# Nanobody variants against flagellar protein FliT

The target is flagellar protein FliT from Psychrosphaera.

Target sequence: MATFLATIKSDFDTALKSKDVEQLESVLNRFDESCKTEIESEADILKKEVLIKQCITLHKQIEADLLKARHEIREQIHSAKTNGKKINKYLNV

Starting nanobody, numbered sequentially along the chain: QVQLVETGGGLVQPGGSLRLSCTASGFTSNIKLATWYRQAPGKQRELVAVIIIFINLKNYTDSVRGRFTISRDNTKNMVYLQMNSLKPEDTAVYYCNVYGNTSWGQGTQVTVSS

Predicted complex (target, then binder):
């Protein structure tokens, strides 16, 4: 797994364990933007395909973890400055 | 279990437009990634366009950038390739695919000739 993805996974797990919705929103935005940037900048077609697969795999893991935790963080989502916009986008699949 | 059907190919003059469609029958979840490839006679299959839904990323091979647009209709499990300003070098059989599928469809022939 690419180094930036390992960092994203670690930060996501930390934010989810602490039920910190503001931090979750930040990590999810960074995940989406980093995947886009890294994929767009990769010139090697074979390496690009591997990177895309890794991004999608982590995306699926994050979706699953949010679904499992959604009831535990419901109140924090409602009180968050973002109202959980990014989190709710991940849950709406 | 996924079957891919490409449609919308045909014969068109240079500068013309075509819209290709890809239907993924048997696919029960939302499409997360879709690709278009093409293969001209005697050449290797080459990537043309990719769409990655969750990051809203569309990427294209250099020869089609600015002329082709990949898109999808999530409600119908459909993927499209809008092809504008077509050139003779775009002549090929076009194939789509979706993430997780290892089978190819029959493709759709695009011929650009005066």
């Amino acid at each position: 797994m690419a180094t930036f993805l390992a960092t994203i996974k670690s930060d996501f797990d930390t934010a989810l364990k602490s039920k910190d919705v503001e931090q979750l929103e930040s990590v999810l935005n960074r995940f989406d933007e980093s995947c886009k940037t890294e994929i767009e900048s990769e010139a090697d077609i074979l390496k690009k395909e591997v990177l895309i697969k890794q991004c999608i795999t982590l995306h699926k893991q994050i979706e699953a973890d949010l679904l499992k935790a959604r009831h535990e963080i419901r109140e924090q989502i409602h009180s968050a400055k973002t109202n959980g916009k990014k989190i709710n986008k991940y849950l709406n699949v | 279990q996924v079957q891919l059907v490409e449609t919308g190919g045909g014969l068109v003059q240079p500068g013309g437009s075509l819209r290709l469609s890809c239907t993924a029958s048997g696919f029960t979840s939302n499409i997360k990634l879709a690709t278009w490839y093409r293969q001209a006679p005697g050449k290797q299959r080459e990537l043309v366009a990719v769409i990655i839904i969750f990051i809203n990323l569309k990427n294209y091979t250099d020869s089609v950038r600015g002329r082709f647009t990949i898109s999808r209709d999530n409600t119908k499990n459909m993927v499209y390739l809008q092809m504008n300003s077509l050139k003779p070098e775009d002549t090929a059989v076009y194939y789509c695919n979706v993430y997780g599928n290892t089978s190819w469809g029959q493709g759709t022939q695009v011929t650009v000739s005066s």

All structures and binding effects described here are predicted by computation, and none has been measured experimentally.

1. With I52M+I55K+L57Y+Y99T, predicted affinity is far lower than for the starting design, which remains the baseline. In the baseline's CDR2, Ile52 contacts target Ile52, Ile55 lies against target Asp32, Cys35 and Lys36, and Leu57 meets target Lys36, Ile39 and Glu40. Tyr99 in CDR3 rests on target Ile56. The mutant has no reliable modelled pose, so its contacts cannot show which change is responsible.

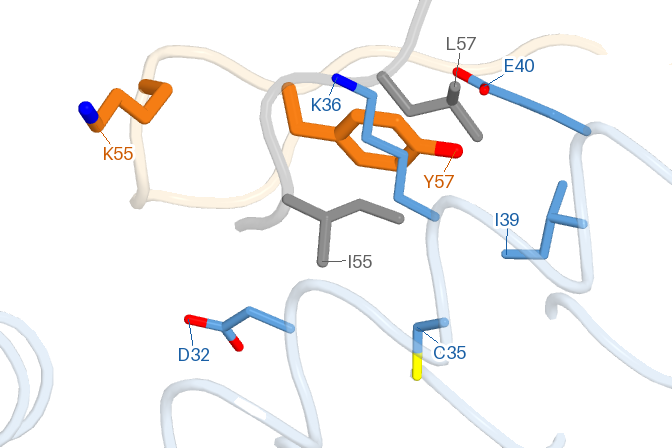
L57Y and I55K are shown with old side chains in gray, new ones in orange, and target Asp32, Cys35, Lys36, Ile39 and Glu40 in blue. Dashes in these pictures mark polar contacts in a single prediction; the text counts only contacts that most of the models share.

2. L57F+Y99I is predicted to impair binding severely. Both new side chains are hydrophobic, yet the binder no longer docks convincingly. Shape may therefore matter where Leu57 meets target Ile39, where Tyr99 meets target Ile56, or at both sites.

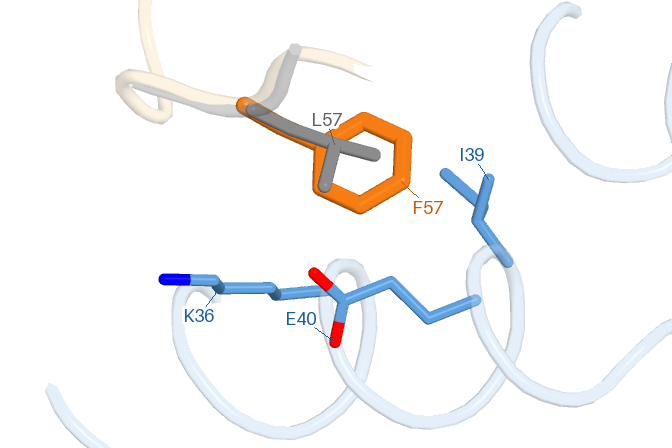
L57F is overlaid on the baseline pose beside target Lys36, Ile39 and Glu40.

3. F54L+I55L is computed to be highly unfavorable. Binder Phe54 normally sits against target Phe31, Cys55, Ile56 and His59, a largely nonpolar group suited to an aromatic ring. Leucine may cover it less fully, although the mutant's pose is too uncertain to confirm this.

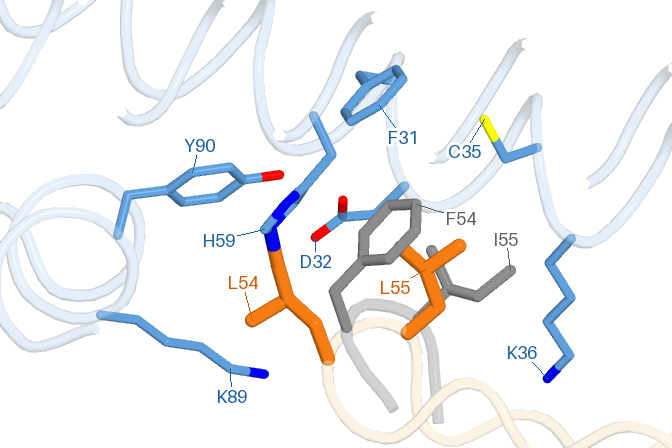
F54L and I55L appear with target residues including Phe31, Cys35, Lys36 and His59.

4. For F54L+Y99S, predicted binding is greatly reduced. The binder gives up two rings that both touch target Ile56, and the lost nonpolar surface could explain why no dependable pose emerges.

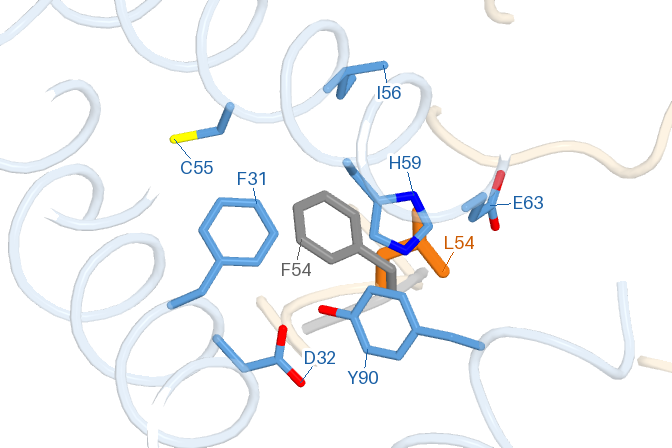
F54L is superimposed on the baseline pose with target Phe31, Cys55, Ile56 and His59.

5. The modelled interaction gets much weaker with F54Y+Y99F. Both binder rings survive, with a hydroxyl added at 54 and removed at 99, but the complex is poorly defined. Aromatic character alone appears insufficient at one or both positions.

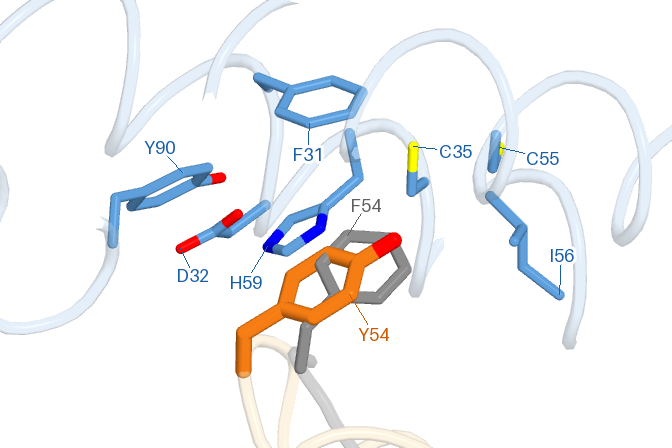
F54Y is drawn with target residues including Phe31, Cys55, Ile56 and His59.

6. L33Q+F54L+N59G+Y99S gives far lower predicted affinity. In the baseline, binder Leu33 contacts target Ile52 and Ile56, while Asn59 only grazes target Glu40 and Lys48. The mutant cannot be placed reliably, perhaps because three side chains around target Ile56 become smaller or more polar together.

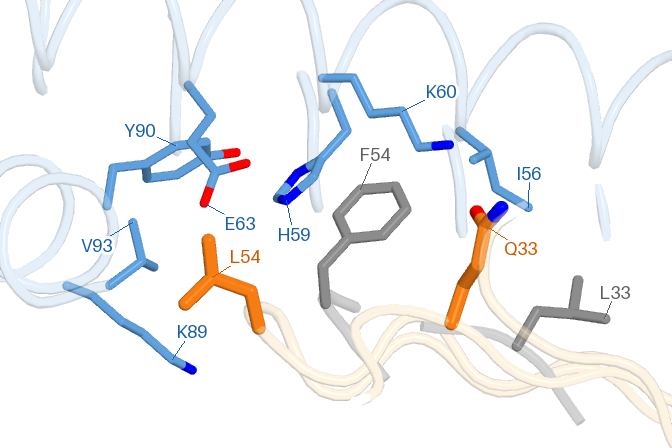
F54L and L33Q are shown with target Ile56, His59, Lys60 and Glu63.

7. K32Y+G100N leaves predicted binding essentially unchanged. Binder Lys32 in CDR1 forms a salt bridge with target Glu63, whereas Tyr32 hydrogen-bonds to it and lies against target Ile56, His59 and Lys60. The added packing may offset the lost charge pair. Binder position 100 makes no persistent contact as either residue, and neither change is kept.

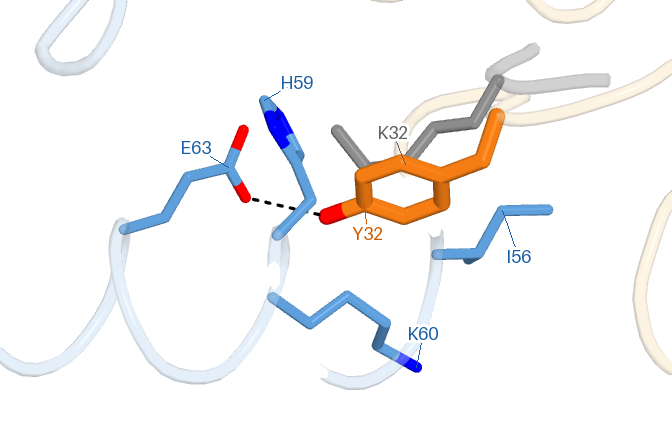
K32Y appears with target Ile56, His59, Lys60 and Glu63.

8. F54D+I55S is computed to be strongly unfavorable. Charged and polar groups replace the binder's hydrophobic contacts with target Phe31, Cys35 and Cys55. No trustworthy pose results, plausibly because these small side chains offer little packing and are costly to remove from water.

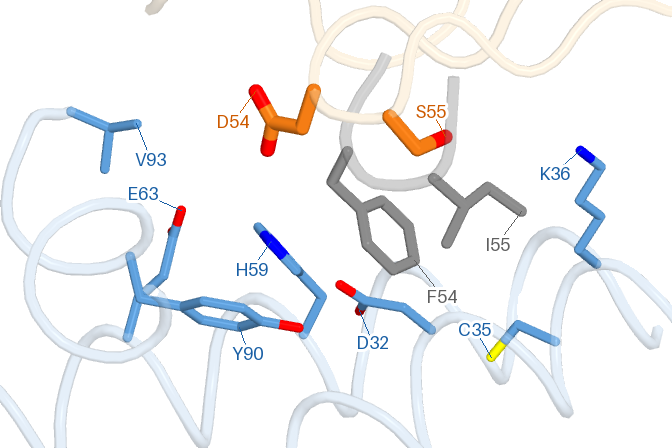
F54D and I55S are overlaid on the baseline pose with target Asp32, Cys35, Lys36 and His59.

9. Predicted affinity is lower for K32V+L33R+I52V+L57F. Valine cannot keep the salt bridge to target Glu63, and arginine puts a charge where binder Leu33 meets two target isoleucines. Either could contribute, but four simultaneous changes and an uncertain pose leave the cause open.

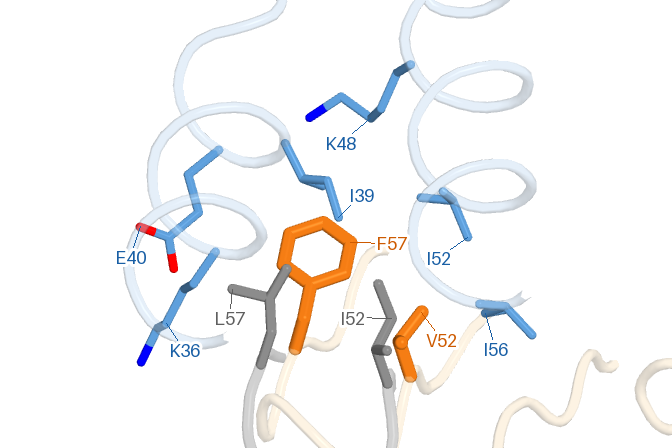
L57F and I52V are drawn with target Lys36, Ile39, Glu40, Lys48, Ile52 and Ile56.

10. K32R+L33I+F54Y+Y99L is predicted to impair binding greatly. The binder retains its positive charge at 32, but three side chains touching target Ile56 are reshaped. That may spoil a close fit, though the model offers no firm contacts to inspect.

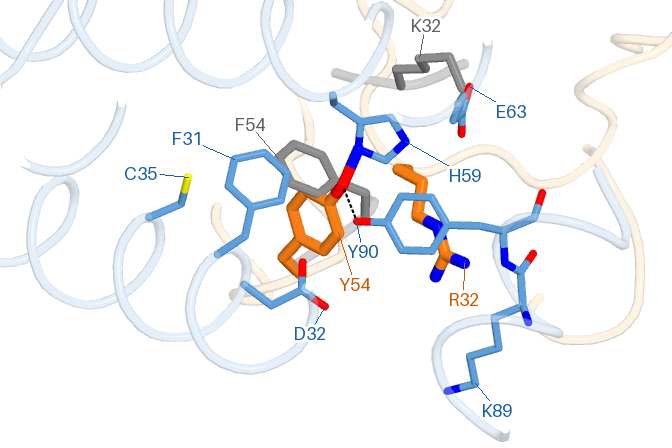
F54Y and K32R appear with target residues including Phe31, His59 and Glu63.

11. With F54T+L57P, the modelled interaction becomes far weaker. CDR2 loses both its aromatic ring and the leucine that meets target Ile39, and its placement becomes doubtful. Proline might also distort the loop by restricting its backbone.

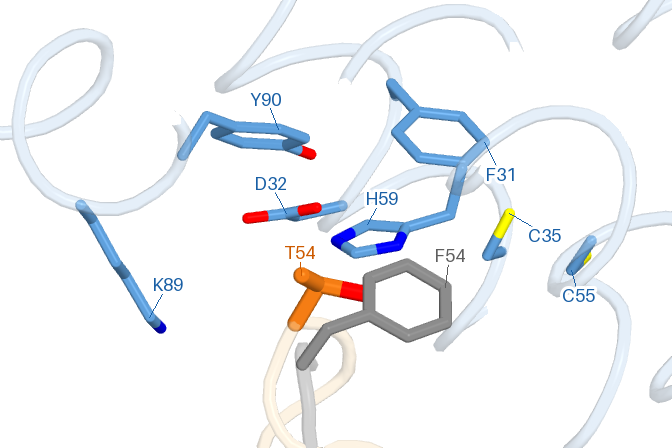
F54T is shown with target Phe31, Asp32, Cys35, Cys55 and His59.

12. I52V+F54Y reduces predicted binding. Valine shortens the binder side chain facing target Ile52, and tyrosine adds a hydroxyl to the ring facing target Phe31 and Cys55. The pose is unreliable, and the contacts do not explain why the loss is milder than in earlier mutants containing F54Y.

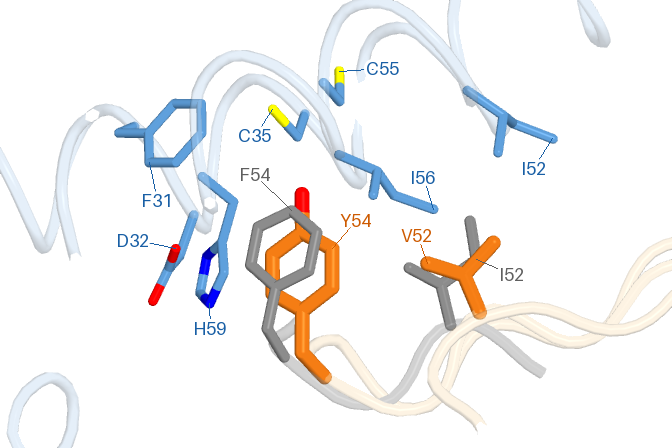
F54Y and I52V are drawn with target Phe31, Ile52, Cys55, Ile56 and His59.

13. For F54N+Y99F, predicted affinity is much lower. The small polar amide at binder position 54 is probably a poor substitute for a phenyl ring against target Phe31 and Ile56. No clear pose is found, and a contribution from Y99F cannot be excluded.

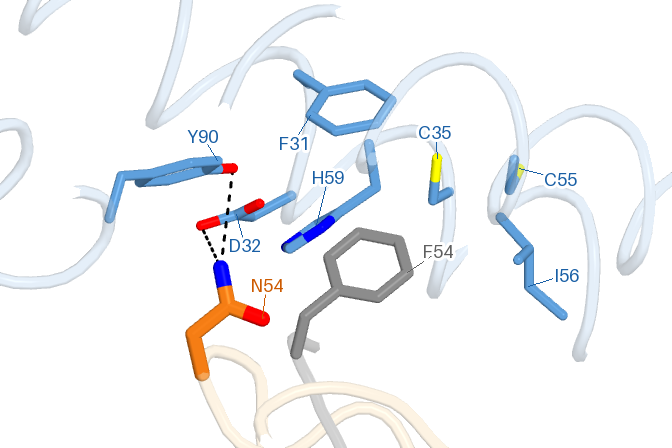
F54N appears with target residues including Phe31, Cys55, Ile56 and His59.

14. K32R+F54L is computed to be very unfavorable. Arginine could in principle still pair with target Glu63, and mutant 7 tolerates replacement of binder Lys32. Loss of the Phe54 ring is thus the likelier cause, although the mutant's own contacts are unresolved.

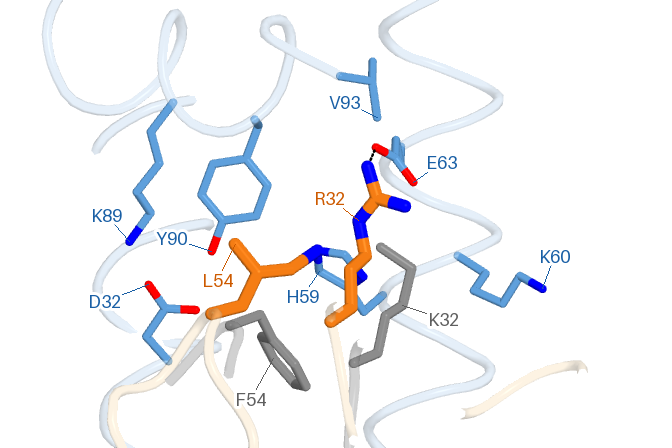
F54L and K32R are shown with target Asp32, His59, Lys60 and Glu63.

15. I55L+L57M is predicted to improve binding, and the mutant becomes the baseline. Binder Leu55 keeps the contacts with target Asp32, Cys35 and Lys36, and Met57 keeps those with target Lys36, Ile39 and Glu40. Elsewhere, binder Tyr99 gains a hydrogen bond to target Thr57. Altered branching and a flexible methionine may seat CDR2 better on the same helical surface. The result also points to F54L as the main liability in mutant 3.

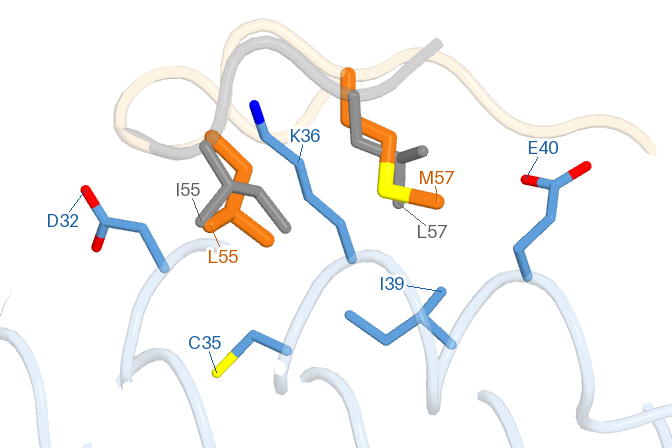
I55L and L57M appear with target Asp32, Cys35, Lys36, Ile39 and Glu40.

16. With K32P+V50A, the modelled interaction gets stronger, and both changes are carried forward. Binder Pro32 trades the salt bridge to target Glu63 for contact with target Ile56, while Ala50 only brushes target Ile52, against which Val50 was packed. Binder Asn59 now reaches target Ile39, and binder Tyr60 gains a backbone hydrogen bond to target Lys48. Binder Thr61 meets target Ile45 as binder Leu47 leaves it. These scattered differences suggest a small shift in how the nanobody sits, which cannot be assigned to either change alone.

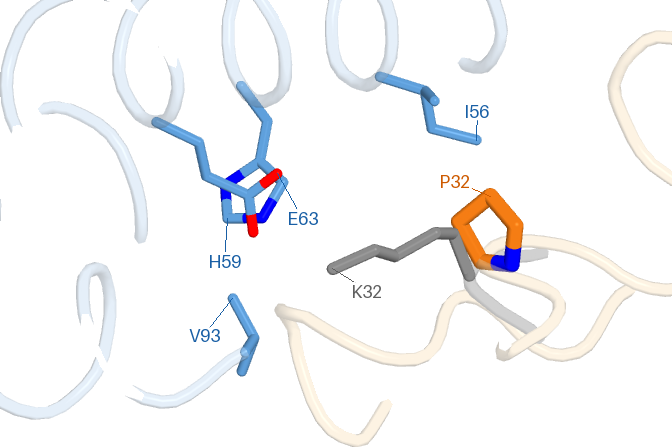
K32P is drawn with target Ile56, His59, Glu63 and Val93.

17. A34M+I52V+N59S+Y99W gives higher predicted affinity and becomes the baseline. Binder Trp99 keeps tyrosine's contacts with target Ile56 and Lys60 and adds target Lys53, but loses the hydrogen bond to target Thr57. Binder Val52 touches only target Ile56, where isoleucine had also reached target Ile39 and Ile52. Binder Ser59 preserves asparagine's hydrogen bonds to target Glu40 and Lys48 with less packing. Binder Met34, like alanine, makes no lasting contact, and the Tyr60 backbone bond disappears. The broad indole may outweigh these losses by lying along the lysines' hydrocarbon stems, but its effect is not isolated.

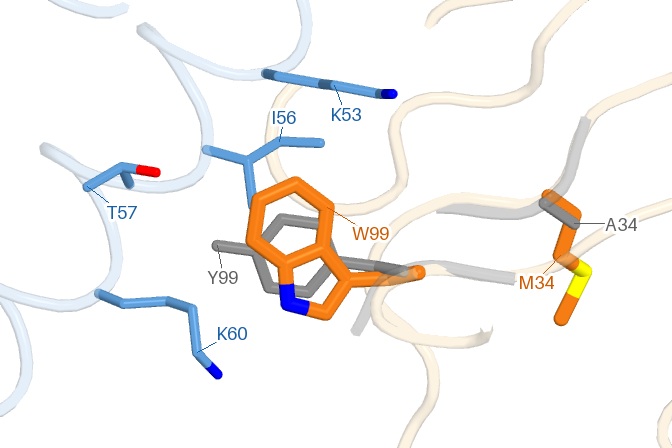
Y99W and A34M are shown with target Lys53, Ile56, Thr57 and Lys60.

18. F54Y+W99T sharply reduces predicted binding. Threonine is probably too small to span target Lys53, Ile56 and Lys60 as Trp99 does, and the hydroxyl at binder position 54 may add a further penalty. The mutant has no well-defined pose and is not retained.

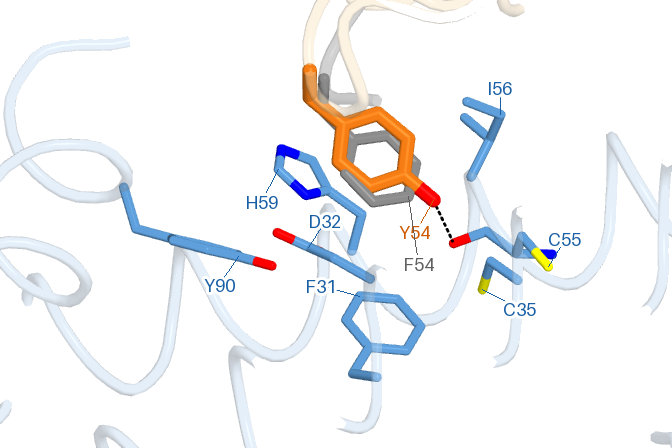
F54Y appears with target Phe31, Cys35, Cys55, Ile56 and His59.

19. Predicted affinity is far lower with F54H+S59G, so the baseline stands. Histidine offers target Phe31 and Cys55 a smaller, more polar ring, and glycine removes the hydroxyl of binder Ser59, a residue that hydrogen-bonds to target Glu40 and Lys48. Either could account for the lack of a credible pose.

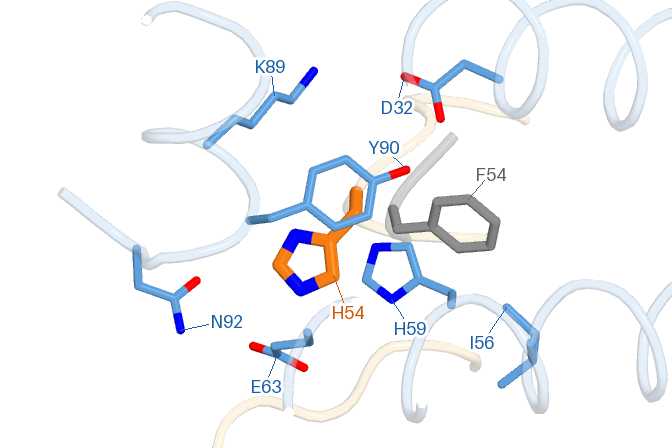
F54H is drawn with target residues including Asp32, Ile56, His59 and Glu63.

The best design overall is mutant 17, which carries K32P+A34M+V50A+I52V+I55L+L57M+N59S+Y99W. Its predicted binding is greatly improved over the start, and its interface is modelled with confidence.

Final sequence: QVQLVETGGGLVQPGGSLRLSCTASGFTSNIPLMTWYRQAPGKQRELVAAIVIFLNMKSYTDSVRGRFTISRDNTKNMVYLQMNSLKPEDTAVYYCNVWGNTSWGQGTQVTVSS

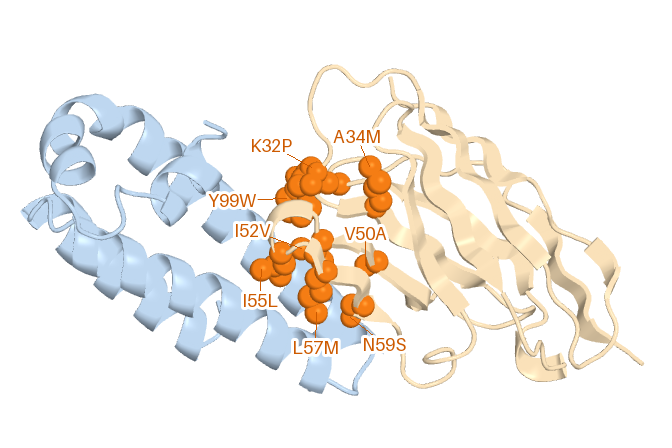
The final complex is shown with the target in pale blue, the binder in pale orange and side chains that differ from the start as orange spheres.

The predictions favor a binder that surrounds target Ile56 with nonpolar side chains, here Pro32, Leu33, Val52, Phe54 and Trp99. Phenylalanine at 54 is the most consistent preference. Although it is never changed alone, every mutant with Leu, Tyr, His, Asn, Thr or Asp there has lower predicted affinity. The favored combinations also place leucine at 55 and methionine at 57 along the target helix from Asp32 to Glu40, a large aromatic at 99, and a small hydrogen-bonding residue at 59 for target Glu40 and Lys48.

The binder's framework extends this interface, though its positions are untested. Tyr37 hydrogen-bonds to target Glu49, Leu47 contacts target Lys48 and Glu49, and Glu46 and Thr61 meet target Ile45. Binder Arg65 forms a salt bridge with target Glu40 while lying near the like charge of target Lys48.

The salt bridge from binder position 32 appears dispensable, and smaller side chains at 50 and 52 can be accommodated. The predictions argue against replacing Phe54, and against combinations that put polar or charged residues at 33 or 55 or give up the aromatic ring at 99.